# Side-chain swaps in a minibinder against a DUF86 protein

The target is a DUF86 domain-containing protein from Thermosulfurimonas marina.

Target sequence: MEGACEEAQRRRGRWEYEFFRDSAIQRFEFTFELFWKALKLFLAREGRICSSPRACIREFFSLGYVEEEEARELLEMVTFRNLTVHTYQEETAEEVFRRLTGYGRLMRKALERMREEVKKDEAPSPGKSRR

Starting binder: RRRRRRRRLRRLLLLLALSFVEQVLDFGDEGVAIAAAVGDGGDPASSTPDDLAEFFKIFRKAERAYEKFMRIIEAFDDDEELERYYAEYAAEQ

All structures and binding outcomes here come from computer predictions rather than measurements.

## Round 1: E22→P/G41→V

The modelled interface deteriorates sharply, and the binder can no longer be placed reliably. In the parent, E22 on helix 1 forms a salt bridge with target R115, while loop residue G41 has no lasting contact. Proline may disrupt the helix, or valine may strain a loop suited to glycine.

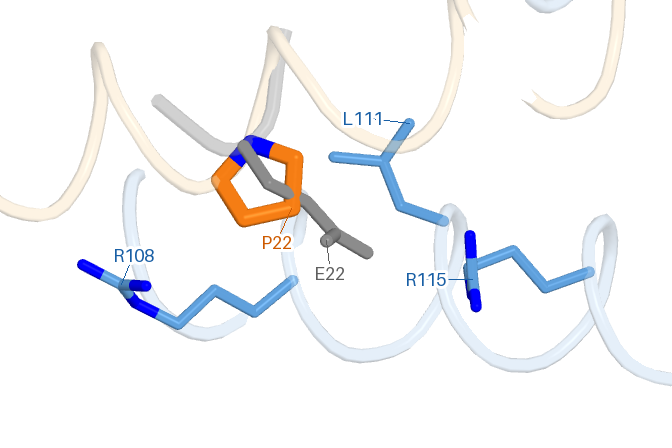
E22→P near target R108, L111 and R115, with the old side chain gray, the new one orange and target residues blue. Throughout, dashed lines are the polar contacts of just the one model drawn; the text follows the consensus of the predictions, so the two can differ.

## Round 2: S47→P/D51→G

This pair is expected to make little difference. The binder's loop gives up the hydrogen bond from S47 to target E16, and helix 2 loses D51's faint contact with target F20. Neither appears essential, but the parent stays.

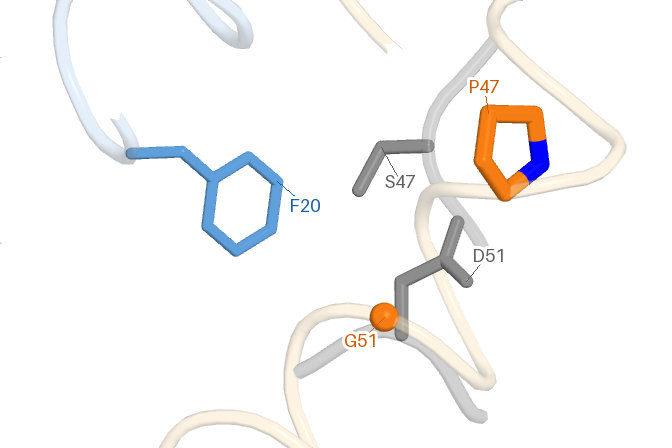
S47→P/D51→G near target F20, with the old binder overlaid on the new pose.

## Round 3: R11→E/D26→Y

These swaps are expected to hurt. On helix 1, position 11 trades a salt bridge with target E122 for one with target R45. Y26 loses the aspartate's bridge to target R108 and finds no replacement. That uncompensated loss is a plausible cause, though the charge reversal may also contribute.

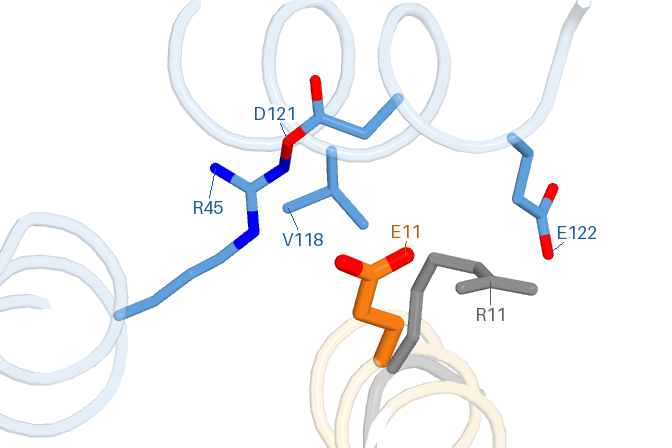
R11→E with target R45, V118, D121 and E122.

## Round 4: I34→N/G39→L

The modelled interface deteriorates. Both positions are on helix 1: N34 still lies against target F20, and L39 packs against target Y17, which glycine only grazed. Putting a polar amide against an aromatic ring may cost more than the leucine gains.

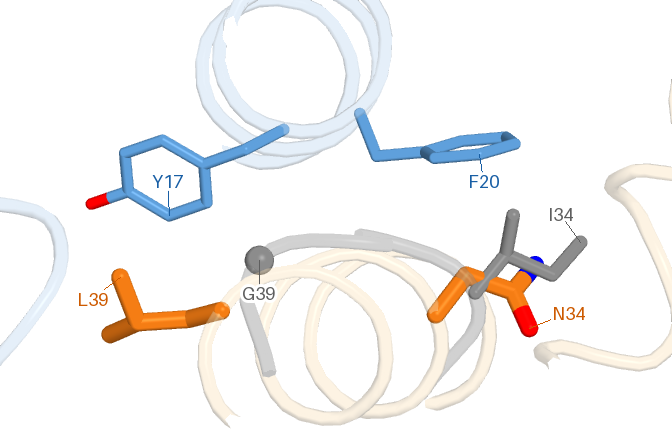
I34→N/G39→L beside target Y17 and F20.

## Round 5: L15→T/G42→A

The modelled interface holds steady, and the parent is retained. On helix 1, L15 rests against target R115 and V118, whereas the smaller threonine only brushes target V118 and E122. Binder L18 picks up target L111, perhaps compensating. Loop position 42 has no stable contact either way.

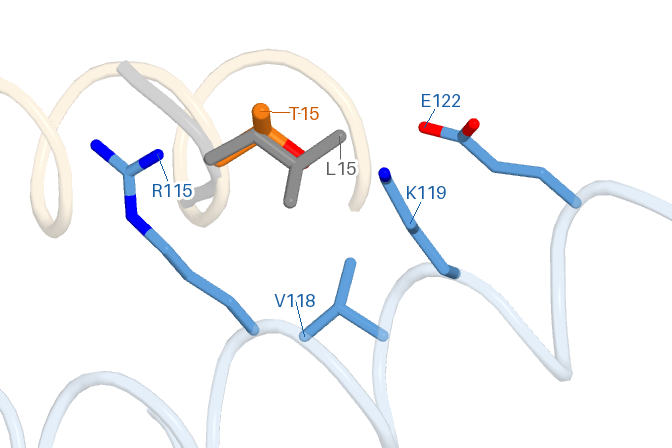
L15→T with target R115, V118, K119 and E122.

## Round 6: F59→Y/F69→Q

Changing these helix 2 aromatics is expected to hurt. Y59 preserves the packing against target R27. F69, however, spans target L34, K37 and A38, and glutamine keeps only L34. Nearby, binder I73 shifts from target L41 to K37. Lost hydrophobic coverage around position 69 seems the likelier cause.

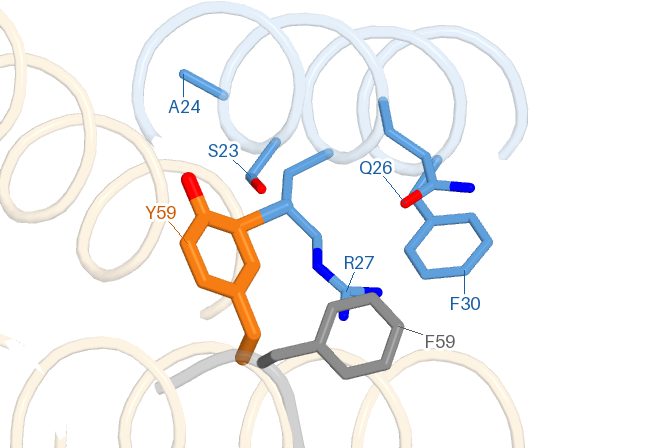
F59→Y among target S23, A24, Q26, R27 and F30.

## Round 7: L25→V/E63→D

The modelled interface improves, and this variant becomes the parent. On helix 1, V25 keeps the leucine's contacts with target T31, G104 and M107, though not R108 in this model. On helix 2, D63 forms a salt bridge with target R27, which glutamate hardly reached. The shorter acid may position its charge better, but valine's fit could matter too.

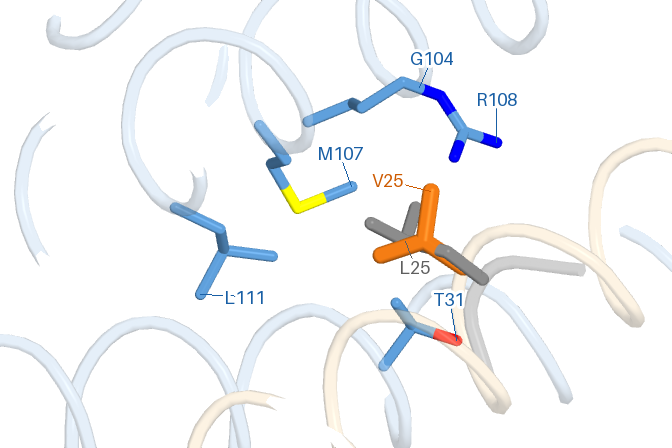
L25→V against target T31, G104, M107, R108 and L111.

## Round 8: G39→A/Y66→G

No real change is predicted, so neither swap is kept. A39 adds packing against target Y17, while removing the Y66 ring from helix 2 leaves only faint contact with target F30 and L34. The ring may be dispensable, or the alanine may offset its loss.

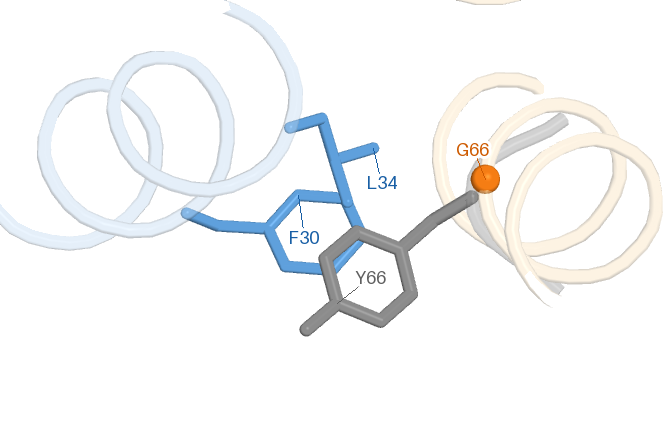
Y66→G opposite target F30 and L34.

## Round 9: L18→R/M70→L

This combination is expected to hurt badly, and it yields no dependable pose. In the parent, L18 on helix 1 nestles against target M114 and R115, while M70 on helix 2 only skims target L34 and K37. Arginine at 18 would put a bulky positive group into a greasy contact beside another arginine, making it the stronger suspect.

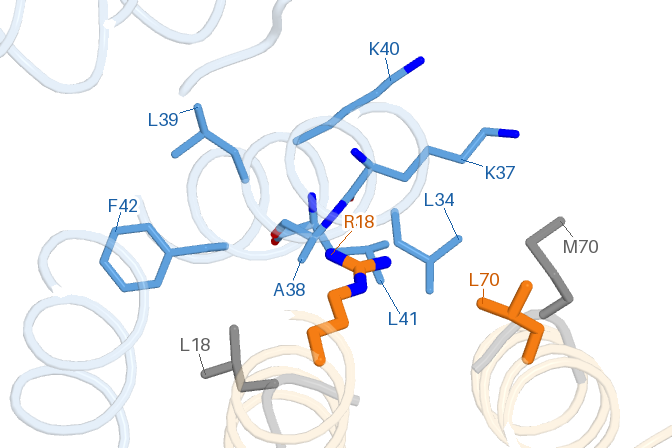
L18→R/M70→L overlaid on the parent's pose, near target L34, K37, A38 and L41.

## Round 10: R11→Q/D29→N

The modelled interface is essentially unchanged, and the parent stands. Q11 packs against target V118, giving up the arginine's backbone hydrogen bond to target D121 and its contact with E122. Farther along helix 1, N29 loses the salt bridge to target R108, but binder E22 forms one. Neighboring acids may be able to cover for each other.

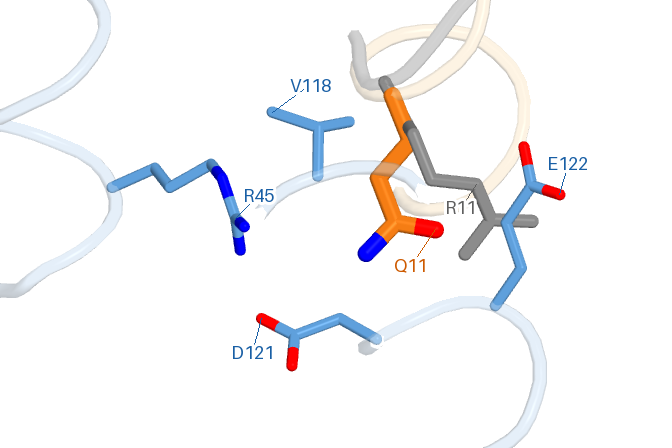
R11→Q with target R45, V118, D121 and E122.

## Round 11: L18→E/I34→V

Here the modelled interface deteriorates severely, with no trustworthy pose. Valine trims the side chain facing target F20, while glutamate replaces the leucine against target M114 and R115. Both charges have now accompanied a collapse at position 18, suggesting a need for hydrophobic packing, although neither was tried alone.

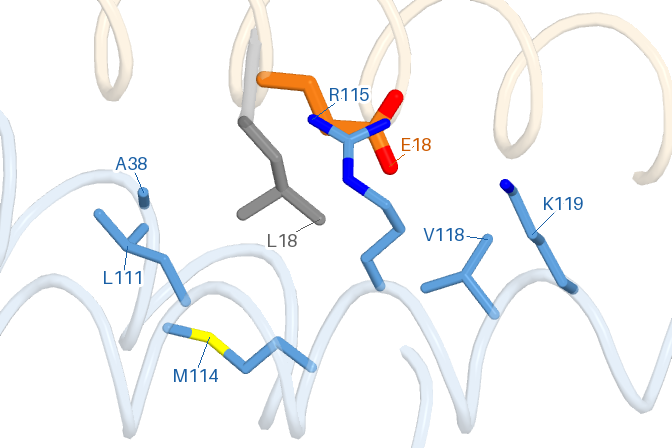
L18→E overlaid on the parent's pose, with target A38, L111, M114, R115, V118 and K119.

## Round 12: E22→D/F59→A

These swaps are expected to be roughly neutral and are not carried forward. D22 still touches target L111 but loses the bridge to R115. A59 gives up most of the ring's contact with target S23 and R27, while binder F55 takes up packing on R27, possibly filling in. Losing the R115 bridge thus seems insufficient to explain round 1.

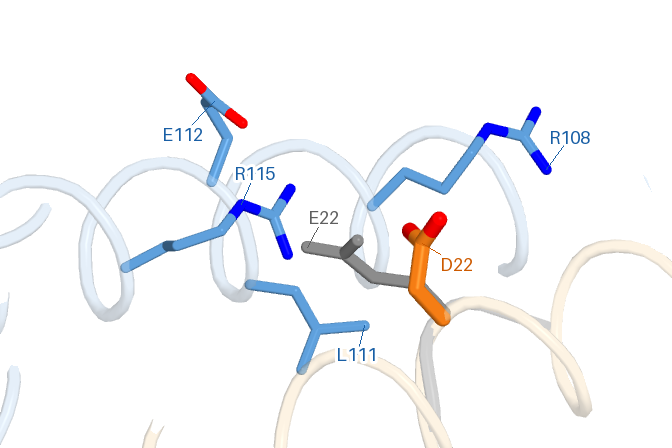
E22→D with target R108, L111, E112 and R115.

## Round 13: Y66→G/F76→W

The pair is expected to help and becomes the new parent. G66 again has little contact with target F30 and L34, but binder M70 now packs against L34. Farther along helix 2, W76 meets target L41, as phenylalanine did. The larger ring may cover that leucine better. Round 8's neutral result with Y66→G hints at tryptophan's role, without isolating it.

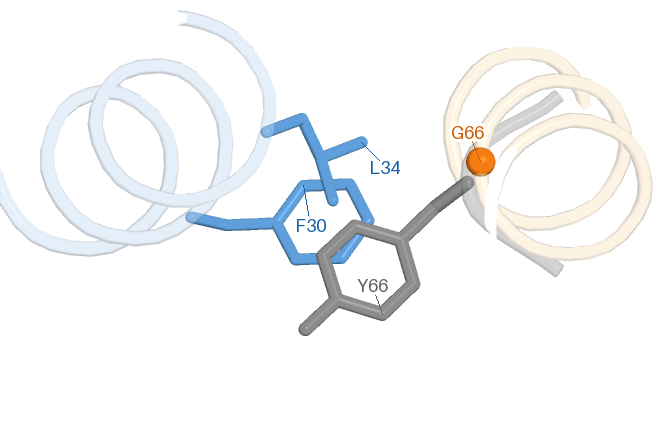
Y66→G facing target F30 and L34.

## Round 14: E22→L/D29→L

The modelled interface neither improves nor deteriorates appreciably, leaving the parent in place. E22 bridges to target R115 but also sits near the like-charged target E112. Leucine removes both attraction and repulsion, and packs along target R108, L111, E112 and R115. L29 exchanges its R108 bridge for contact with target T101 and G104. The added packing may balance the lost charge pairs.

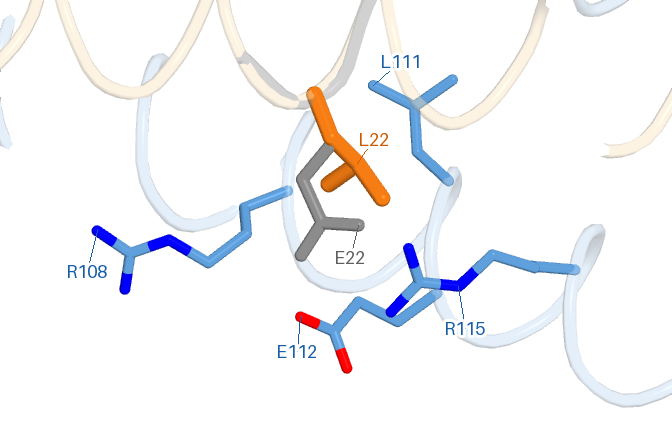
E22→L among target R108, L111, E112 and R115.

## Round 15: E22→L/G28→F

Predicted binding stays about level, so the parent remains. L22 packs as before. On helix 1, F28 reaches target R27, F28, T31, L100 and G104, where glycine had no steady contact. Meanwhile, binder V21 loses target F35 and binder V25 loses target T31, so the ring may displace packing as well as add it.

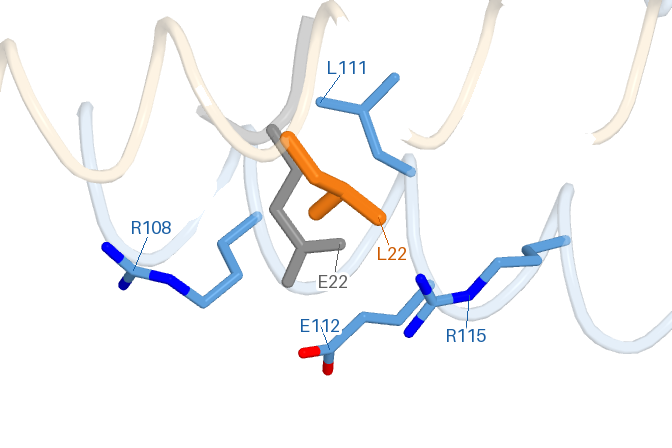
E22→L beside target R108, L111, E112 and R115.

## Round 16: E22→L/L52→A

Little change is expected, and these swaps are not adopted. L22 repeats its contacts. On helix 2, L52 covers target F19 and F20, whereas alanine only grazes F20. The contacts do not show why this loss is tolerated.

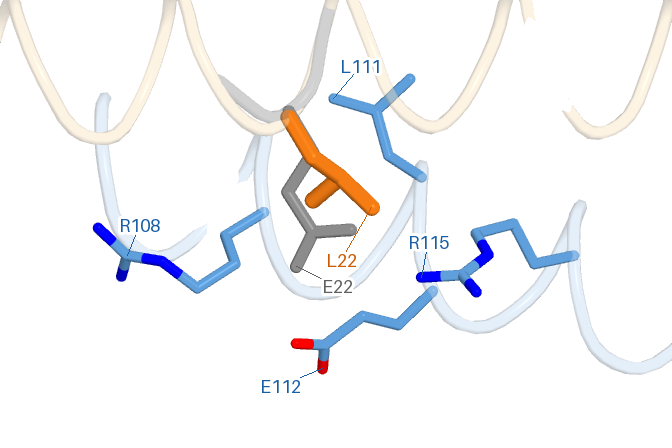
E22→L with neighboring target R108, L111, E112 and R115.

## The resulting design

The best design comes from round 13 and carries L25→V/E63→D/Y66→G/F76→W. Its modelled interface is confident and improves on the start.

Final binder: RRRRRRRRLRRLLLLLALSFVEQVVDFGDEGVAIAAAVGDGGDPASSTPDDLAEFFKIFRKADRAGEKFMRIIEAWDDDEELERYYAEYAAEQ

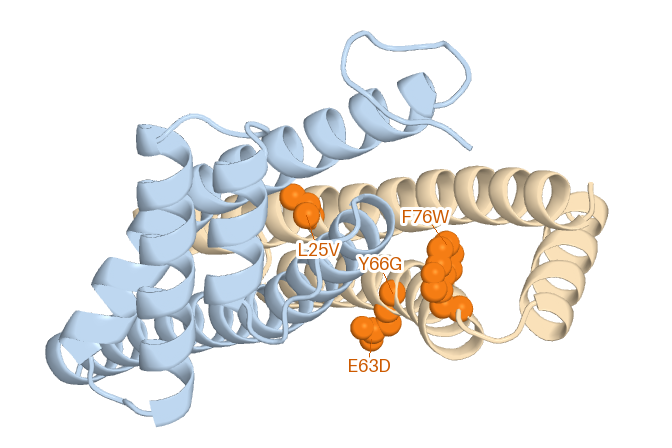
The final complex, with the target pale blue, the binder pale orange and side chains that differ from the start as orange spheres.

## What this target wants

The predictions favor hydrophobic side chains along both binder helices. The strongest indications are for L18 against target M114 and R115, F69 across target L34, K37 and A38, and I34 on target F20. The best model also has V25 against target T31, G104 and M107, and W76 on target L41. Binder V21, V24, V32, A35 and F55 add packing, but were never varied.

Around this packing, the models favor acids facing target arginines: D63 for R27, and D26 with D29 for R108. The bridges from binder 11, 22 and 29 appear more expendable, and smaller side chains are tolerated at 15, 52, 59 and 66.

The predictions argue against charge at 18, polar replacements at 34 or 69, and the pairs E22→P/G41→V and R11→E/D26→Y. Because every round changes two residues, advice about any single position remains an inference.